Mutating a minibinder against a DUF4411 family protein

The target was a DUF4411 family protein from Betaproteobacteria.

Target sequence: MTTIYCIDTSAVIDAGERYYPIDIFPAFWDKLDGLIQDGRLKAPQTLIDELEAKDDAWRAWVYERREQMIWAIDESIQEALSKVMPVYAGVVTNLDSIKGDPFFVAAAMAKGATLITSEKPRKGNVKIPRICDSLGVAWSPMLDVVRFERWRF

Starting minibinder sequence: MKKIYIYRYPSGQLAMLEIENGKKKVYIFDPKKNKWLEVKDPLLLEFLAYYLMNLIKKYGPEVEIIIQ

The two are predicted to dock like this:
Amino acid sequence: MTTIYCIDTSAVIDAGERYYPIDIFPAFWDKLDGLIQDGRLKAPQTLIDELEAKDDAWRAWVYERREQMIWAIDESIQEALSKVMPVYAGVVTNLDSIKGDPFFVAAAMAKGATLITSEKPRKGNVKIPRICDSLGVAWSPMLDVVRFERWRF
Amino acid sequence: MKKIYIYRYPSGQLAMLEIENGKKKVYIFDPKKNKWLEVKDPLLLEFLAYYLMNLIKKYGPEVEIIIQ
């Protein structure tokens, strides 16, 4: 079975601005592009919404690939959101604090994808890794994806 | 008074936010069924209405309809 990934905003920004700047590591982005072309790397439309708010180069990179990369909010994702939201409701009182995070978790759950995130599982936080763990949703930092896929640059 | 907002995501997907006397409803357009599907789960509705209102406030709706 071929692994499908869902990538969140933090992973795109960290990869592009910290770990794999495209001017230094264009081959990394070619590998991500290959996953997108194969239907193996996707995201909910929340990714574009959050990148558009920042008006940066990574918004443009994702926007160009939106037809292959972006999941619409279909019935399966809506069903997953109904399972995800009670978990958030049990740990937050202010929906502002979670922004679009539920969309990423729900998309990964609904599509059987591994969620790529740079967020850290810290004690007491309500970040994606802790929520994924409580829901049995697989998640991974980008470097684990690079190792798993056996990428070489 | 009833307000209806249609928002178009950059992906092309449509969502509708309906506000009548403070009560909110959210619909997601399913192009395969050619239907607006109502979001009925209360927690999901609360979250989606809030998230969609913020997008509309920031970027504007594609369509706004006001019914007195």
């Amino acid at each position: 079975m071929t692994t499908i990934y869902c990538i969140d905003t933090s992973a795109v920004i960290d990869a592009g601005e910290r770990y794999y700047p495209i001017d230094i590591f264009p081959a990394f982005w070619d590998k991500l592009d290959g996953l997108i072309q194969d239907g193996r790397l996707k995201a909910p439309q929340t990714l574009i919404d959050e990148l558009e708010a920042k008006d940066d180069a990574w918004r443009a990179w994702v926007y160009e690939r939106r037809e292959q990369m972006i999941w619409a909010i279909d019935e399966s994702i809506q069903e997953a959101l109904s399972k995800v939201m009670p978990v958030y409701a049990g740990v937050v009182t202010n929906l502002d604090s979670i922004k679009g995070d539920p969309f990423f978790v729900a998309a990964a759950m609904a599509k059987g994808a591994t969620l790529i995130t740079s967020e850290k599982p810290r004690k007491g936080n309500v970040k994606i890794p802790r929520i994924c763990d409580s829901l049995g949703v697989a998640w991974s930092p980008m470097l684990d994806v690079v190792r798993f896929e056996r990428w070489r640059f | 008074m009833k307000k209806i907002y249609i928002y178009r995501y950059p992906s092309g997907q449509l969502a509708m936010l309906e506000i009548e006397n403070g009560k909110k409803k959210v619909y997601i357009f399913d192009p395969k069924k050619n239907k607006w599907l109502e979001v009925k789960d209360p927690l999901l509705l609360e979250f989606l209405a809030y998230y969609l209102m913020n997008l509309i406030k920031k970027y504007g709706p594609e369509v706004e309809i006001i019914i007195q």

Every structure and binding outcome here is a prediction drawn from a modelled interface, not a measurement.

The first mutant of the binder, Y51F, came out far behind the starting design in the prediction. Y51, on the binder's helix, had rested against target K99, G100 and F103. Phenylalanine kept G100 and F103 but exchanged K99 for T46. Since only a hydroxyl was removed, the ring's polar tip probably mattered.

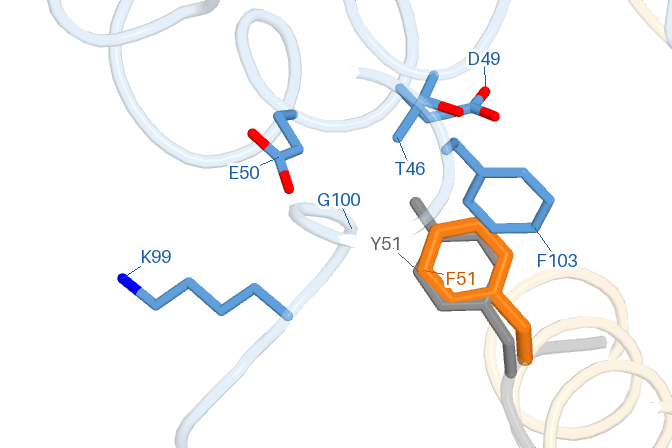
Y51F, with the old side chain in gray, the new one in orange, and target residues including T46, K99, G100 and F103 in blue. Dashes in these pictures mark polar contacts in a single prediction; some don't hold up in repeat predictions, and the text doesn't count them.

Y51P was predicted to weaken binding greatly. The mutant could not be placed reliably on the target, so its contacts were unknown. Proline lacks the reach of tyrosine and tends to disrupt helices, and either could have contributed.

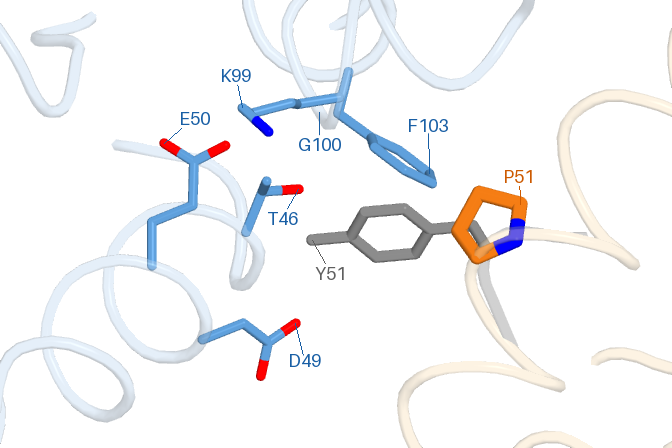
Y51P, overlaid on the earlier pose, near target K99, G100 and F103.

P10R, in a binder loop, was favored by the calculation and became the running best. Proline had touched target I48 and Y63. Arginine kept both, reached D49 and A53, and hydrogen bonded to the I48 backbone, while its own backbone bonded to D49. Unlike proline, arginine offers a backbone NH and a long positive side chain, plausibly a better match for this acidic patch.

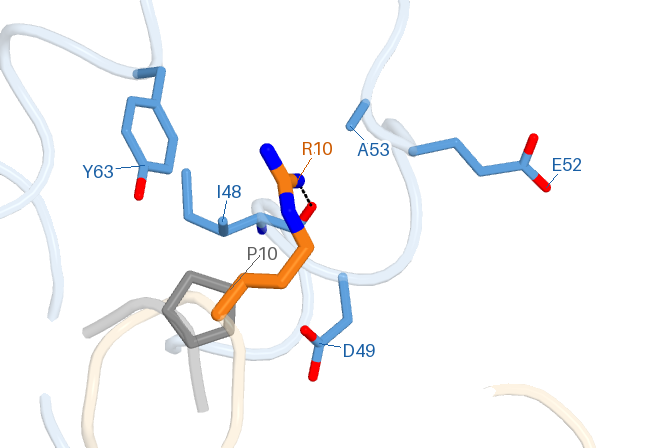
P10R with target I48, D49, A53 and Y63.

The combination of Y9M, R10K and V63A was predicted to be highly deleterious. No dependable pose emerged. It removed the first-strand ring that lay against target Q45 and D49, altered the new arginine, and shrank a fifth-strand residue with no steady target contact. The effects could not be separated.

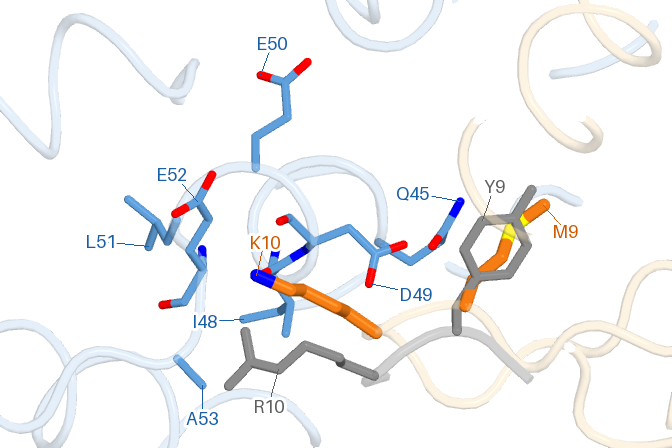
R10K and Y9M, overlaid on the earlier pose, near target Q45, I48 and D49.

Y9F alone came out behind the running best in the prediction. Without its hydroxyl, the ring stayed on target Q45 but traded D49 for I73. Next door, binder R10 lost its hydrogen bonds to target I48 and D49 and its contact with A53, suggesting that the cost lay partly in a disturbed loop.

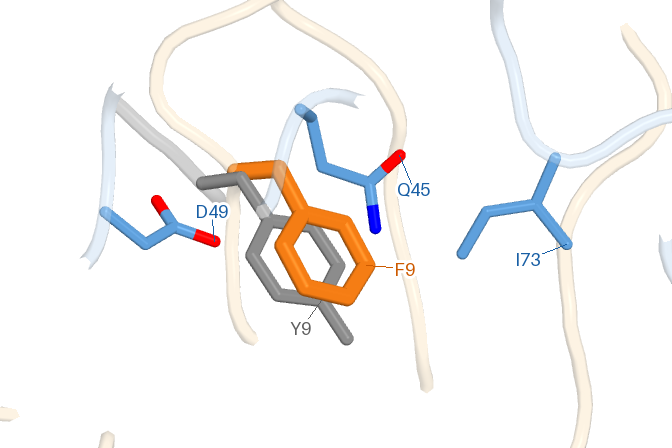
Y9F with target Q45, D49 and I73.

L37R, on the binder's fourth strand, was expected to hurt badly. Leucine had lain against target E75, and arginine did the same without forming a salt bridge. Binder R10 again lost its hydrogen bonds to the target, which may explain the result. Placing opposite charges side by side did not ensure that they paired.

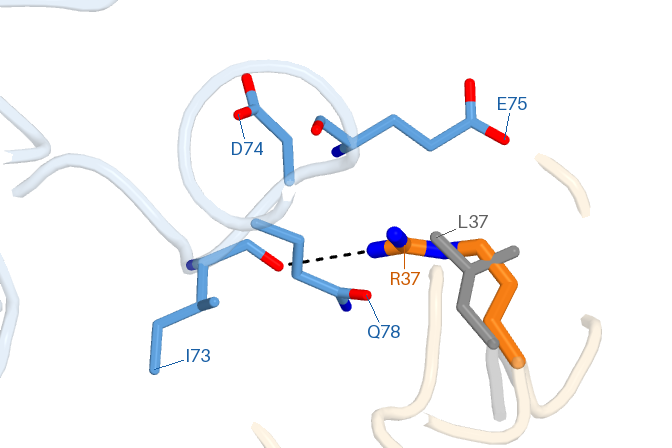
L37R with target I73, D74, E75 and Q78.

The calculation strongly disfavored R10S, P31K and L48F together, and left the binding geometry uncertain. Serine was probably too short to replace R10, lysine displaced a loop proline touching target A72, and phenylalanine added bulk where the binder's helix met target F103. Any of these could have been responsible.

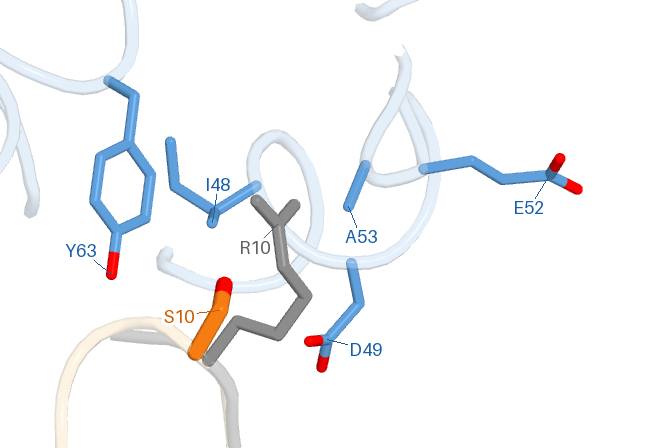
R10S, overlaid on the earlier pose, near target I48, D49, A53 and Y63.

A mutant combining Y9F, L37R and N54R was predicted to strengthen binding, and all three mutations joined P10R in the running best. F9 touched target Q45 and I73, and R37 touched E75, as each had alone. On the binder's helix, N54 had made no steady contact, whereas R54 formed a salt bridge with target D96, bonded to its backbone and leaned on K99. Binder E46 also gained contact with target L95, and binder Y51 with target T46.

Two mutations that were unfavorable singly were thus carried forward. The new charge pair may have compensated for them, but N54R was never tried alone, so the credit belonged to the combination.

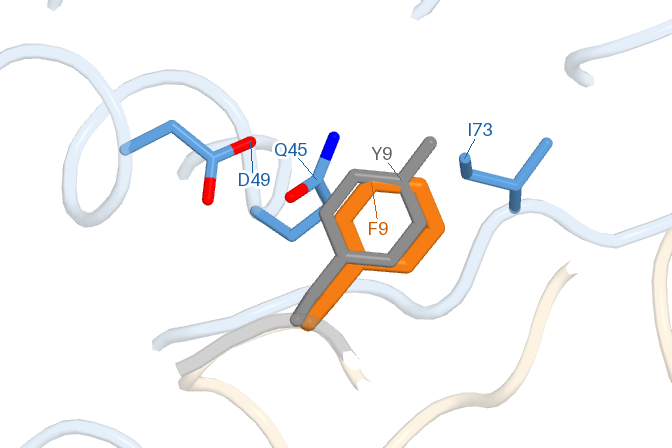
Y9F with target Q45, D49 and I73.

F9L, Q13G and I28L together fell far behind in the prediction, with no trustworthy placement on the target. All three original residues, on the binder's first three strands, had touched target I73, and Q13 had also bonded to its backbone. Changing them at once may have dismantled that shared patch.

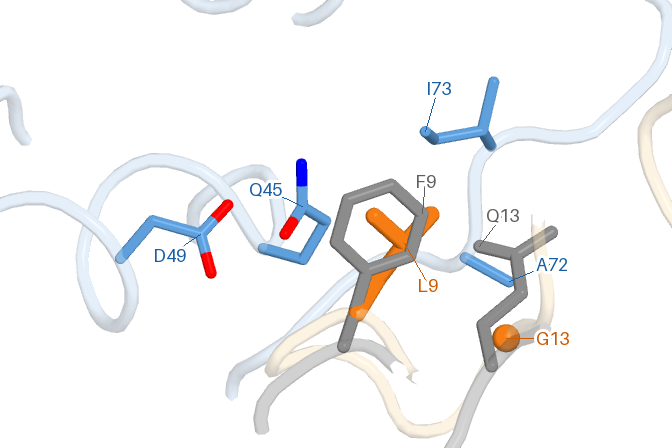
F9L and Q13G, overlaid on the earlier pose, near target Q45, A72 and I73.

P31A was expected to hurt. Neither residue at this loop position touched the target steadily, so local contacts did not explain the result. A salt bridge between binder K58 and target E52 disappeared elsewhere, possibly an indirect effect of loosening the loop.

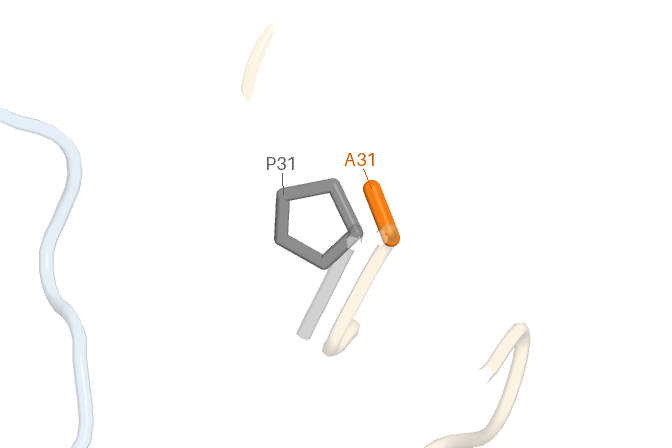
P31A, with no target residue close enough to be drawn.

K33A, L48V and Y59H, made together, were predicted to weaken binding severely. The modelled complex was too uncertain to interpret. Alanine removed the loop charge that had paired with target E75, valine shortened a helix side chain resting on target F103, and histidine replaced a tyrosine that grazed target D49 and E52. No single mutation could be blamed.

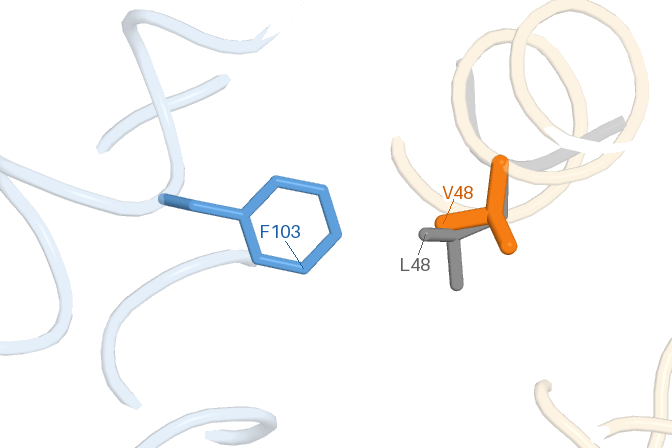
L48V, overlaid on the earlier pose, near target F103.

Y59L, on the binder's helix, was heavily disfavored by the calculation. Tyrosine had only brushed target D49 and E52, and leucine made no lasting contact. Binder F9, S11 and Q13 also lost touch with target I73, I70 and A72, respectively, so this seemingly peripheral tyrosine may have helped to seat the whole binder.

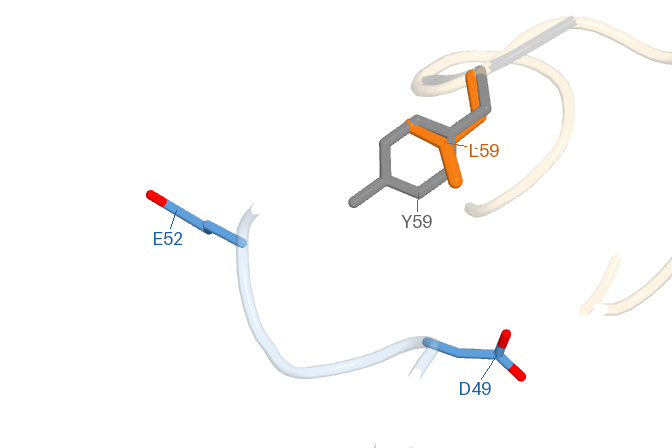
Y59L with target D49 and E52.

S11G was predicted to be beneficial and was added to the running best. Serine, in the loop after the first strand, had touched target I70. Glycine instead hydrogen bonded through its backbone to target Q45, as did binder G12 and Q13, while binder Y51 gained contact with target E50. Glycine permits backbone angles that other residues resist, which probably let the loop settle around Q45.

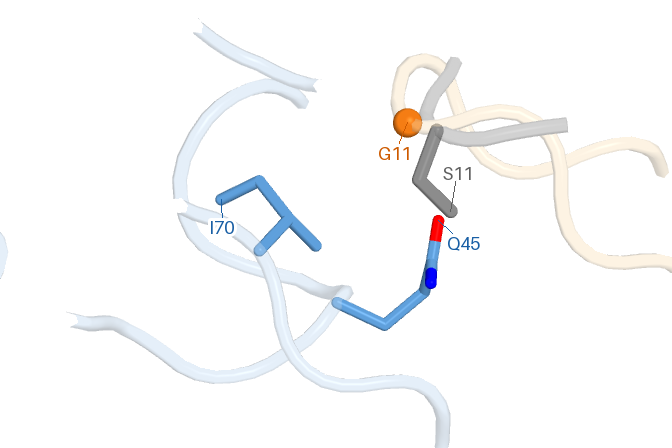
S11G with target Q45 and I70.

F9L on its own came out far behind this new running best in the prediction. The ring had by now spanned target Q45, T46, D49 and I73, whereas leucine reached only Q45. Hydrogen bonds from binder Y7 to target D49 and from binder G12 to target Q45 were lost, although binder R54 regained target D96. A broad ring seemed to support the polar contacts around it.

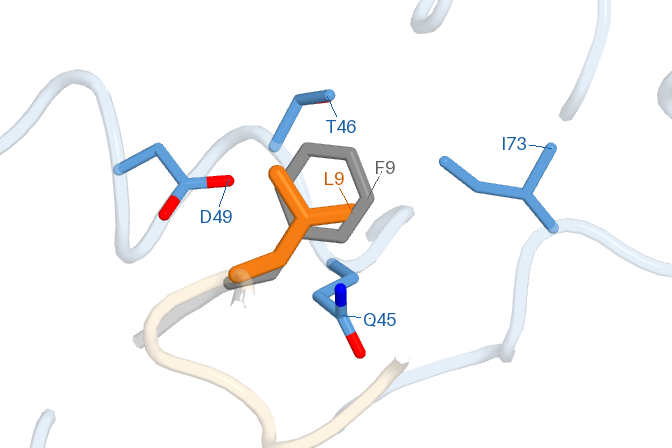
F9L with target Q45, T46, D49 and I73.

Y51K was expected to hurt greatly, and its position on the target was unresolved. Tyrosine had nestled among target T46, E50, K99, G100 and F103, hydrogen bonding to E50. Lysine could in principle pair with that glutamate, but it has no ring. Taken with Y51F and Y51P, this suggested that the site favored ring and hydroxyl together.

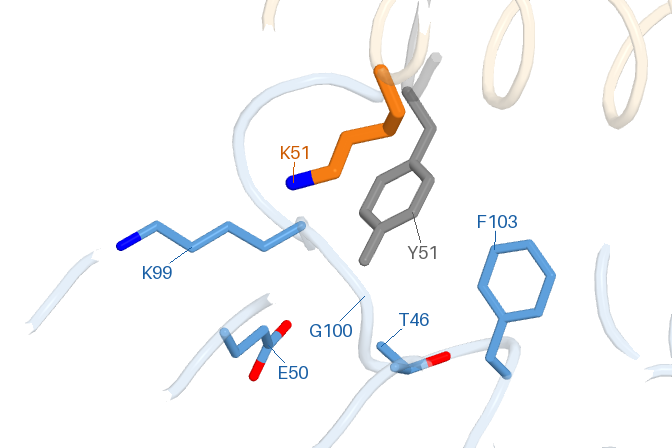
Y51K with target T46, E50, K99, G100 and F103.

For Y7M, on the first strand, the prediction was strongly deleterious, with no reliable bound arrangement. Tyrosine had donated a hydrogen bond to target D49. The methionine side chain cannot do so, a likely reason for the loss.

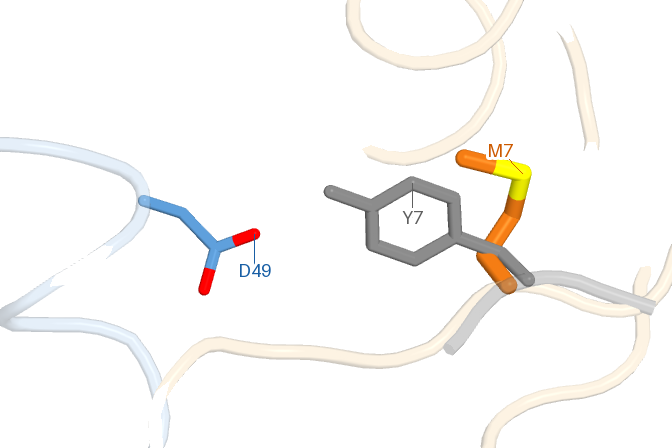
Y7M, overlaid on the earlier pose, near target D49.

F9R was predicted to weaken binding sharply. Arginine hydrogen bonded to the backbones of target I48 and L51 and still touched D49, but it left Q45, T46 and I73. Binder Y7 and R10 both lost their bonds to target D49. The new hydrogen bonds apparently could not replace the ring and the network around it.

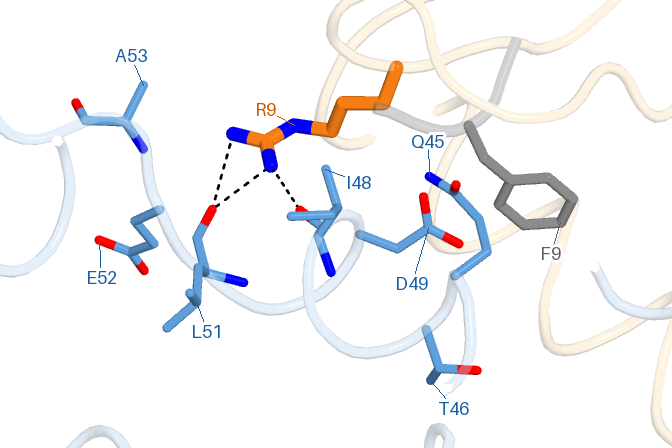
F9R with target Q45, I48, D49 and L51.

E38D, on the fourth strand, was predicted to be neutral and was not carried forward. Glutamate had only skimmed target Q78, while aspartate bonded to it through the binder's backbone. The charge was unchanged, and this contact seemed to add little.

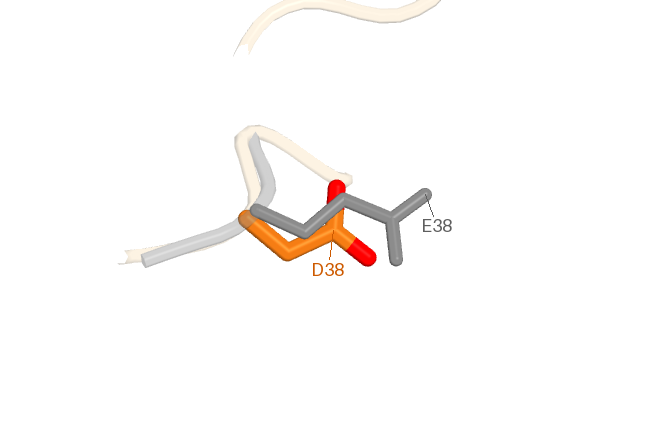
E38D, with no target residue close enough to be drawn.

The best design overall carried Y9F, P10R, S11G, L37R and N54R. It came out far ahead of the starting design in the prediction, with a confidently modelled interface.

Final sequence: MKKIYIYRFRGGQLAMLEIENGKKKVYIFDPKKNKWREVKDPLLLEFLAYYLMRLIKKYGPEVEIIIQ

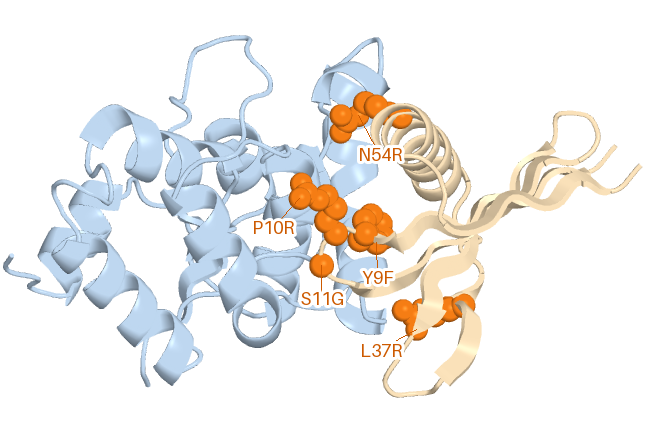
The final complex, with the target in pale blue, the binder in pale orange, and side chains that differ from the start as orange spheres.

Around target Q45, D49 and I73, the predictions favored an aromatic ring at binder position 9, arginine at 10 and glycine at 11, with the backbone of this stretch supplying hydrogen bonds. Binder Y7 and Y59 added bonds to target D49, and binder Q13 bonded to the backbone of target I73.

Along the binder's helix, the favored design set hydrophobic L43, L44, F47 and L48 against the target surface that includes L81, M85, P102 and F103, although none of the four was mutated alone. Tyrosine was preferred at binder position 51 over every replacement tried. Positive side chains met acidic ones, with binder K33 pairing with target E75 and binder R54 ending up on target E50 rather than D96. Binder R37 bonded to target Q78 and the I73 backbone, but was favored only in combination.

The predictions argued against replacing the tyrosines at binder positions 7, 51 and 59, putting leucine or arginine at 9, or exchanging P31 for alanine. They also warned against judging a mutation by its own contacts alone, since several disfavored mutants lost hydrogen bonds to target Q45 or D49 at positions that had not been changed.